The starting design is a 66-residue minibinder with four strands and a helix, set against a DUF2808 domain-containing protein from Geminocystaceae.

Target: MKKFILTGLVSGMILSSLSPNILAANVHSGSHPSASQIQNATHHFSYDVIGKFPLESLIIQLPQGLTINDVEIVMSNGNKINSQTSISDNKAIVNLGENIKPNTRIYISLRGVKTNGKPHTWQYRLSGKFAGINQEIPLGLTQVRTYY

Starting binder: DYSSKTQEKKVKIDGKDVTLYRVTVNDDGYTYYEYYMKVDNKLIKTLSDFDFEEIIKILNLLFPDD

Predicted complex (target, then binder):
């Protein structure tokens, strides 16, 4: 048995014993401000571009009872990504001016959020179009919770 | 009321053995899944809200065999 495998087993136990705060630190989501009654909030979350293909566009399905004005995308190095956003009743389509290479963390800000002002867990479903893949790829769910 | 549980599964992605971690999150009565893939000794959130079979299919689209 390689020494490296034993280290991997210890790492597995460390992962099982790690607090949710350590795992959640790799997934940034929230509302600023977090109080539900405040209008024009920003909802934010991060996404790691994985796979072998650059990301060309991001599709964000919006939950019922919520509207946004814009989507801003910033790379982990702080650079803004030029994009064109088309927002409808139930989704935002973000066409990226430059494809985002794999292994890049991006920070997504949904600006101008308006709701009914009540506490809620807002669920956003993400999909992406990638250069070289001839279908939209479901990327999963992210959540933003607002408070009283 | 936040809790989480982590399970792991070894799978083949791009012809390679990869460990996927599924974090089951219970947050104020709401339950959902988050998935992480270990890359170069760091965890990268990949997908959420899928079972293992679905995430493996999607990961194979993102990481096709050479």
């Amino acid at each position: 048995m390689k020494k490296f495998i034993l280290t991997g087993l210890v790492s597995g136990m460390i992962l099982s014993s790690l607090s949710p705060n350590i795992l959640a630190a790799n997934v940034h989501s929230g509302s600023h401000p977090s109080a539900s009654q405040i209008q024009n909030a920003t909802h934010h979350f991060s996404y790691d571009v994985i796979g072998k293909f650059p990301l060309e566009s991001l599709i964000i399905q919006l939950p019922q009872g919520l509207t946004i004005n814009d989507v801003e995308i910033v790379m982990s190095n702080g650079n803004k990504i030029n994009s064109q956003t088309s927002i409808s009743d139930n989704k935002a389509i973000v066409n990226l001016g430059e494809n985002i290479k794999p292994n890049t963390r991006i920070y997504i800000s949904l600006r101008g959020v308006k709701t009914n002002g009540k506490p809620h867990t807002w669920q956003y479903r993400l999909s992406g179009k990638f250069a070289g893949i001839n279908q939209e790829i479901p990327l999963g769910l992210t959540q933003v919770r607002t408070y009283y | 009321d936040y809790s989480s549980k982590t399970q792991e599964k070894k799978v083949k992605i791009d012809g390679k053995d990869v460990t996927l971690y599924r974090v089951t999150v219970n947050d104020d009565g709401y339950t959902y899944y988050e998935y992480y893939m270990k890359v170069d000794n760091k965890l990268i959130k990949t997908l959420s809200d899928f079972d293992f079979e679905e995430i493996i299919k999607i990961l194979n689209l993102l990481f096709p065999d050479d």

The binder's fourth strand and following loop lie along target Pro138 to Leu141, while its helix rests on a largely hydrophobic patch including target Ile50, Phe130 and Ile137. Binder aspartates form salt bridges with target Lys52, Arg125 and Arg145. Every structure and outcome here is computed, and none has been confirmed by experiment.

Trial 1, D27W/F50W/F63D, gives a far poorer predicted binder. Binder Asp27 had paired with target Arg145, Phe50 had lain on target Pro138 and Gly140, and Phe63 on target Ile50 and Gly51. The variant cannot be placed reliably, so lost charge pairing, added bulk and an acid on a nonpolar patch all remain suspects.

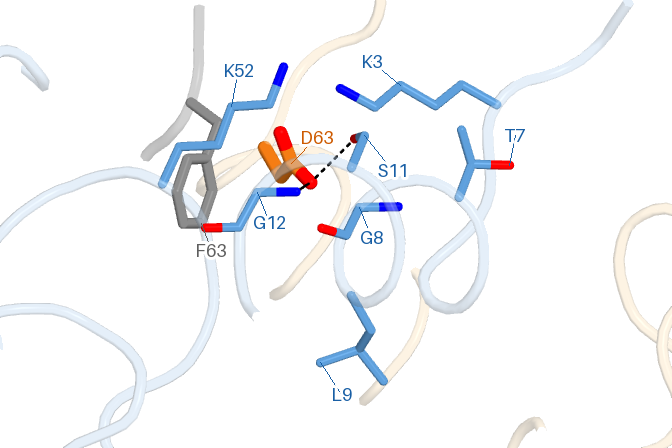
F63D near target Leu9, Ser11 and Lys52, with the old side chain gray, the new one orange and target residues blue. These views use one predicted model apiece and draw its polar contacts as dashes; the description keeps to bonds found in a majority of the models.

With L47Q in trial 2, the modelled interface improves. Binder Leu47 packed against target Leu139; glutamine instead hydrogen-bonds to target Asn26 and pairs its backbone with target Leu141. The binder shifts, and its Leu43 and Lys45 gain backbone hydrogen bonds to the target's Asn21 to Leu23 stretch. This strand pairing plausibly outweighs the loss of binder Ser48's bond to target Leu141. The variant becomes the current lead.

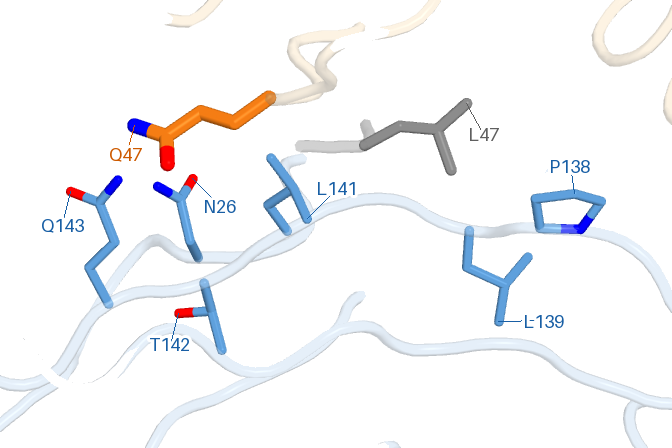
L47Q with target Asn26, Leu139, Leu141 and Gln143.

Trial 3 makes Y2Q/Y32E/K45R, and computed binding goes down. Binder position 2 had little contact to lose. Glu32 hydrogen-bonds to target Gln143, where tyrosine had packed, and Arg45 still touches target Ala24 but lacks the backbone bond to target Leu23. As the pose moves, binder Gln47 also unpairs from target Leu141, so frayed strand pairing may be the cost.

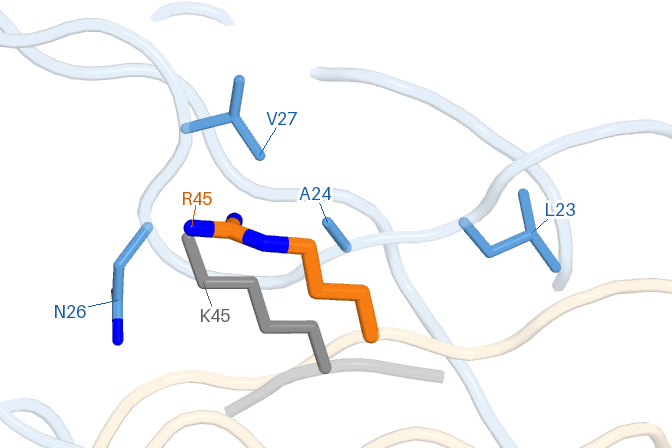
K45R with target Leu23, Ala24 and Asn26.

D28N, in trial 4, leaves computed binding about level. In the current lead, binder Asp28 has no stable partner, and asparagine only grazes target Arg145, so the charge seems dispensable in this pose.

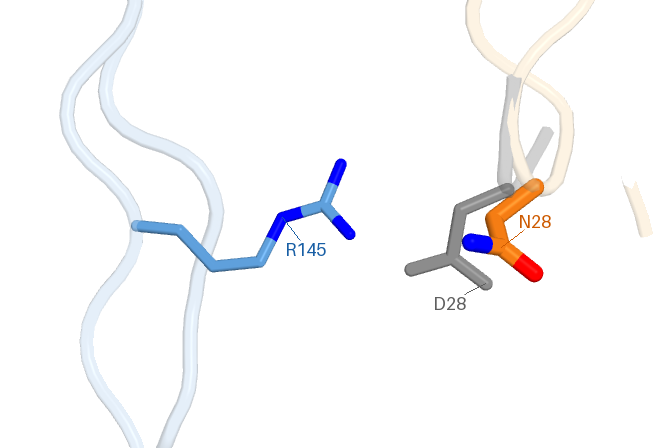
D28N with target Arg145.

Trial 5 tries I58V, with no appreciable change in the modelled interface. Both side chains reach from the binder's helix to target Pro138, which apparently tolerates a partner one carbon smaller.

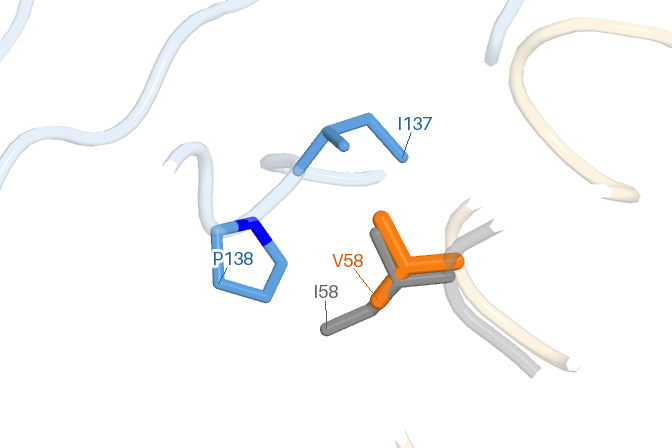
I58V with target Ile137 and Pro138.

In trial 6, L43W/Q47N/F63Q, the modelled interface deteriorates sharply. Binder Leu43 and Gln47 had supplied strand pairing, and Phe63 had covered target Ile50, Gly51 and Lys52. No dependable pose emerges to apportion blame, though this trial and the first both replace Phe63 with something polar.

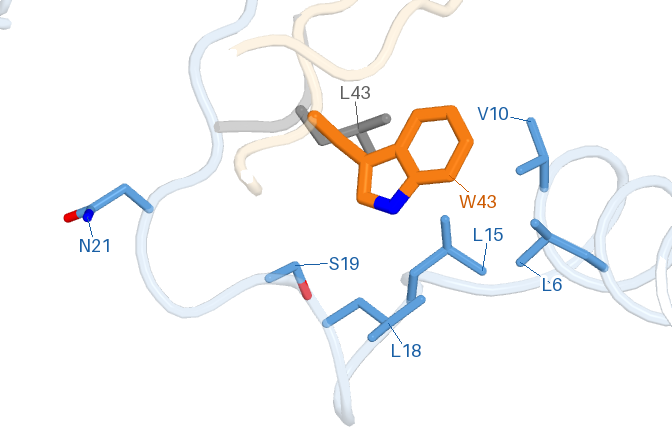
L43W, laid onto the earlier design's pose, with target Val10, Leu15, Leu18 and Asn21.

Y36E/K42R/K45M, trial 7, yields a predicted binder on a par with the current lead. Binder position 36 gives up packing on target Val10, while Arg42 adds a hydrogen bond to target Asn103. In a shifted pose, binder Met45 stays against target Ala24 and pairs with target Ala25 instead of Leu23. Gains and losses may cancel.

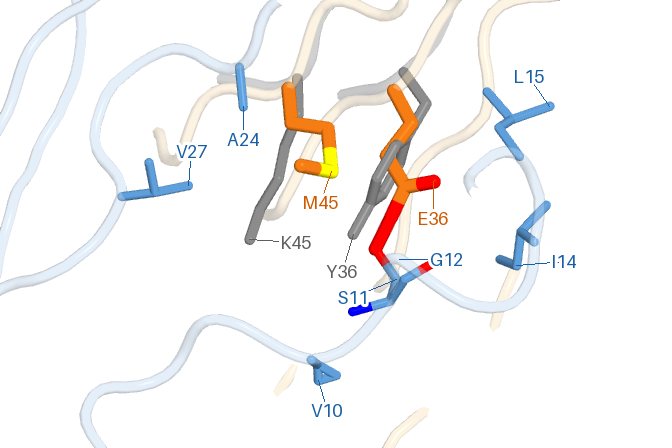
K45M and Y36E with target Val10, Gly12, Ile14 and Ala24.

Computed binding goes up in trial 8 with S48G/L61I/P64K. Binder Ile61 keeps target Ile137 and exchanges polar Gln135 for nonpolar Ile133, a natural match. Lys64 lacks proline's backbone bond to target Lys52 and its packing on target Phe53, while binder Asp65 takes over the Lys52 salt bridge from Asp66. Gly48 makes scant contact, but the pose shifts and binder Phe50 settles onto target Leu139 and Gly140. Better nonpolar packing is a likely reason, though no single edit can claim it. All three carry forward.

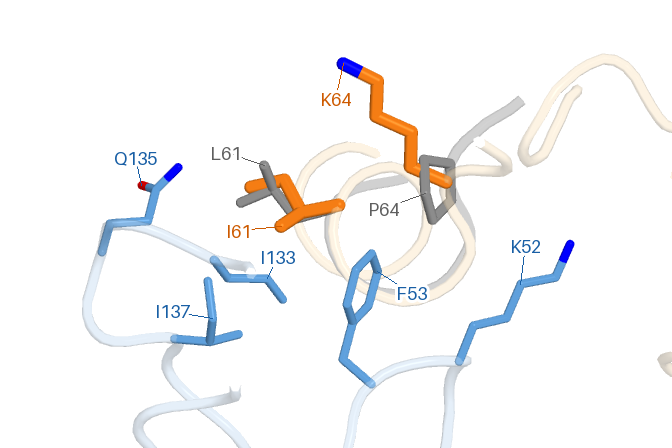
L61I and P64K with target Lys52, Phe53, Ile133 and Ile137.

Trial 9, L43F, makes little difference to computed binding. The binder's new ring adds packing on target Met13 while keeping target Ile22 and the backbone bonds to target Asn21 and Leu23. Those bonds need no particular side chain, which may explain the tolerance.

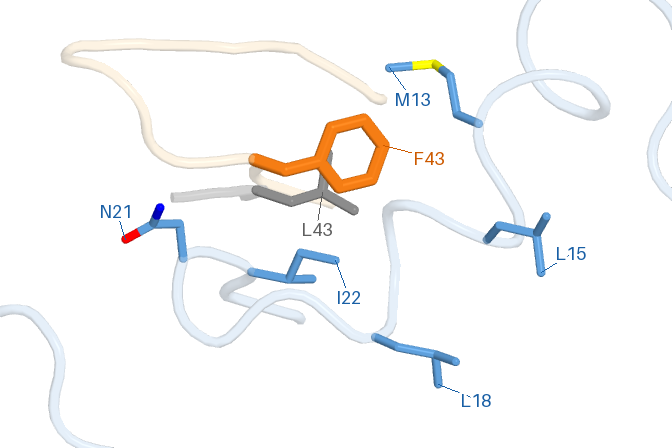
L43F with target Met13, Asn21 and Ile22.

Q47L/I61L/K64P in trial 10 produces a poorer predicted binder. These reversions restore the earlier contacts of binder positions 61 and 64, and Leu47 turns to target Tyr47, Leu126, Leu139 and Gly140. The pose shifts, undoing the pairing with target Asn21, Leu23 and Leu141. This mirrors trial 2 and suggests that leucine at binder position 47 favors nonpolar packing at the expense of strand pairing.

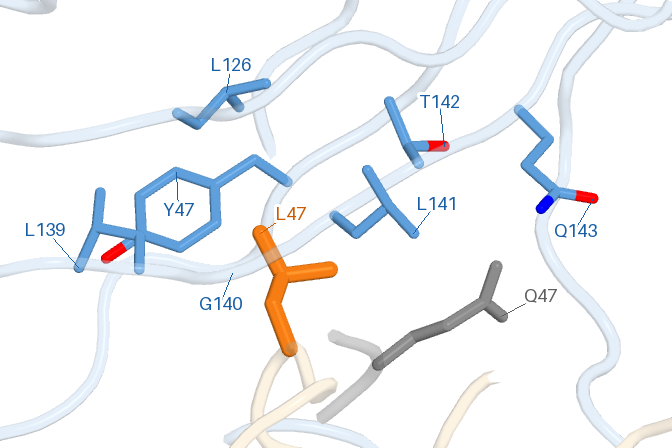
Q47L with target Tyr47, Leu126, Leu139 and Leu141.

The modelled interface deteriorates with I58L in trial 11. Leucine still meets target Pro138, yet binder Leu43 and Lys45 lose their backbone bonds to the target. Isoleucine and valine both branch next to the backbone and leucine does not, so shape may matter, but the local contacts do not explain this distant loss.

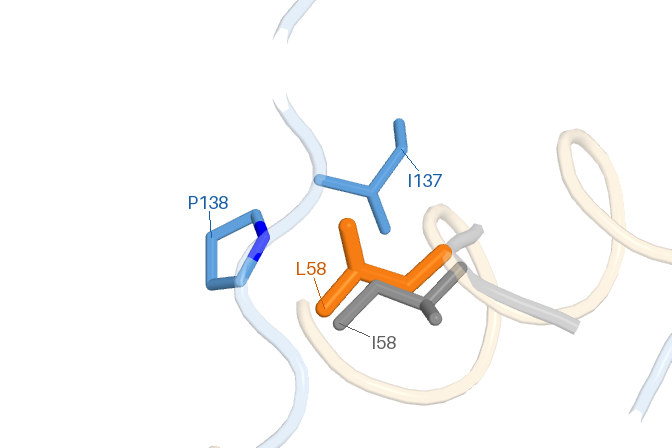
I58L with target Ile137 and Pro138.

Trial 12 brings Y2E/Y30L/T46I and a better predicted binder. Binder position 2 remains without a lasting partner, and Leu30 keeps tyrosine's packing on target Thr121 and Gln123. Ile46 packs against target Ile50, which threonine only brushed, giving that residue a nonpolar neighbor. Binder Thr6 and Asp28 gain packing on target Leu6 and Thr121 respectively, and binder Tyr32 gains a hydrogen bond to target Gln143. The edits cannot be separated, and together they form the current lead.

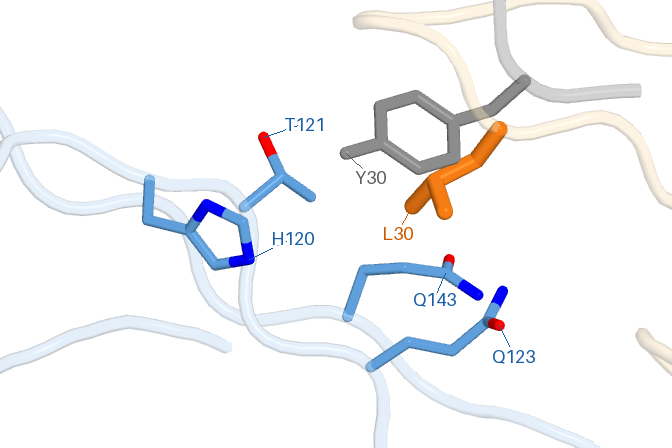
Y30L with target His120, Thr121, Gln123 and Gln143.

After S4N/L30V/Y32N in trial 13, computed binding goes down steeply. Binder position 4 loses only a faint touch on target Lys3. Val30, however, no longer holds target Thr121 and Gln123, and Asn32 merely skims target Gln143. The shorter side chains probably cannot span the gap, and packing on target Leu6 and Leu23 disappears too.

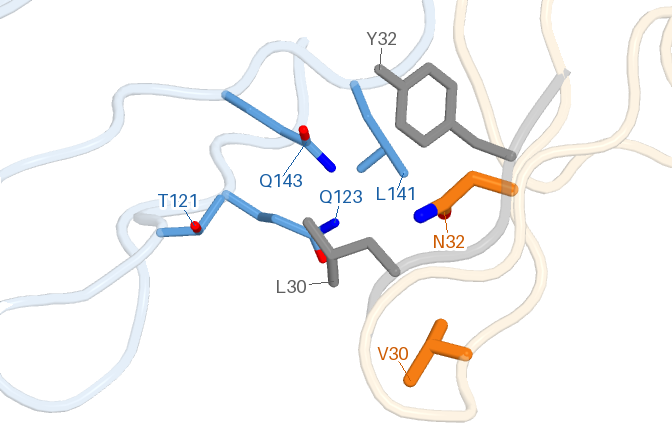
Y32N and L30V with target Thr121, Gln123 and Gln143.

Trial 14 tests K45R alone, and the modelled interface holds roughly steady. Binder Arg45 preserves the backbone bonds to target Leu23 and Ala25 and the packing on Ala24, though binder Ile44 and Gln47 give up some contact. This edit may therefore not have caused the decline in trial 3, although the background differs.

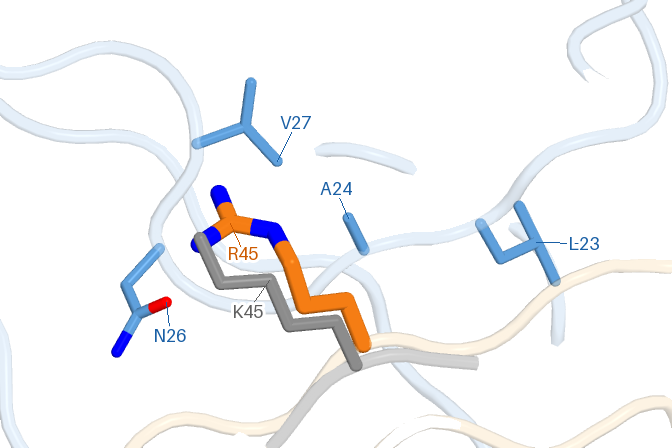
K45R with target Leu23, Ala24 and Asn26.

Y32K, in trial 15, makes for a poorer predicted binder. Binder Tyr32 both packed against and hydrogen-bonded to target Gln143; lysine hardly reaches it, and binder Gln47 loses its own bond there. A rigid ring with a polar tip appears to suit this spot better than a flexible, positive chain.

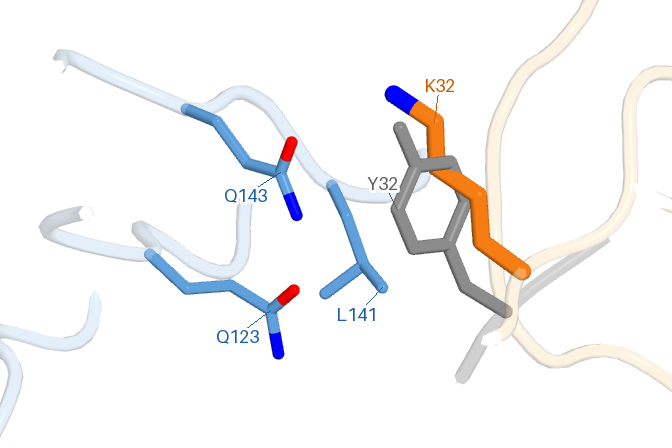
Y32K with target Gln123, Leu141 and Gln143.

Trial 16 introduces L30Y/I46T/D49E, and computed binding goes down. Binder Tyr30 hydrogen-bonds to target Arg125 but leaves target Thr121, as does binder Asp28. Thr46 trades packing on target Ile50 for a bond to the target's Leu139 backbone. Glu49 keeps the salt bridge to target Arg125 but no longer rests on Leu141. The new polar contacts seem not to repay the lost packing.

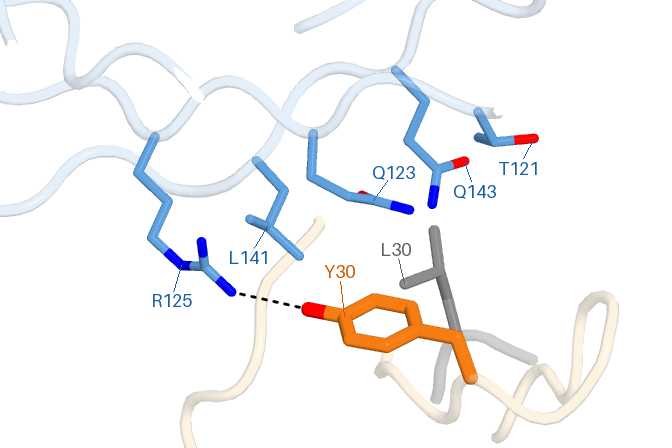
L30Y with target Thr121, Gln123, Arg125 and Leu141.

The best design overall comes from trial 12 and carries Y2E/Y30L/T46I/L47Q/S48G/L61I/P64K. It is a far better predicted binder than the start, with a confidently modelled interface.

Final binder: DESSKTQEKKVKIDGKDVTLYRVTVNDDGLTYYEYYMKVDNKLIKIQGDFDFEEIIKILNILFKDD

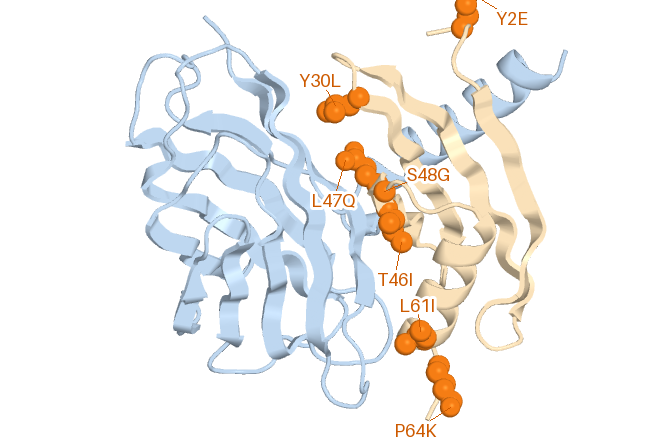
The final complex, with the target pale blue, the binder pale orange and side chains that differ from the start as orange spheres.

The predictions favor a binder whose fourth strand pairs with the target backbone at Leu23, Ala25 and Leu141. Glutamine at binder position 47 supports this arrangement, while 43 accepts leucine or phenylalanine and 45 lysine or arginine. Tyrosine is preferred at binder position 32, facing target Gln143, and isoleucine or valine at 58, facing target Pro138.

With less certainty, since they were not tested singly, the predictions also favor binder Leu30 against target Thr121 and Gln123, and nonpolar Ile46, Phe50, Ile61, Leu62 and Phe63 over target Ile50 and the surface from Phe130 to Gly140. Binder Asp27, Asp49 and Asp65 complement target Arg145, Arg125 and Lys52. The binder choices to avoid are leucine at 47 or 58, lysine at 32 and, more tentatively, short side chains at 30 and 32 or polar ones at 63.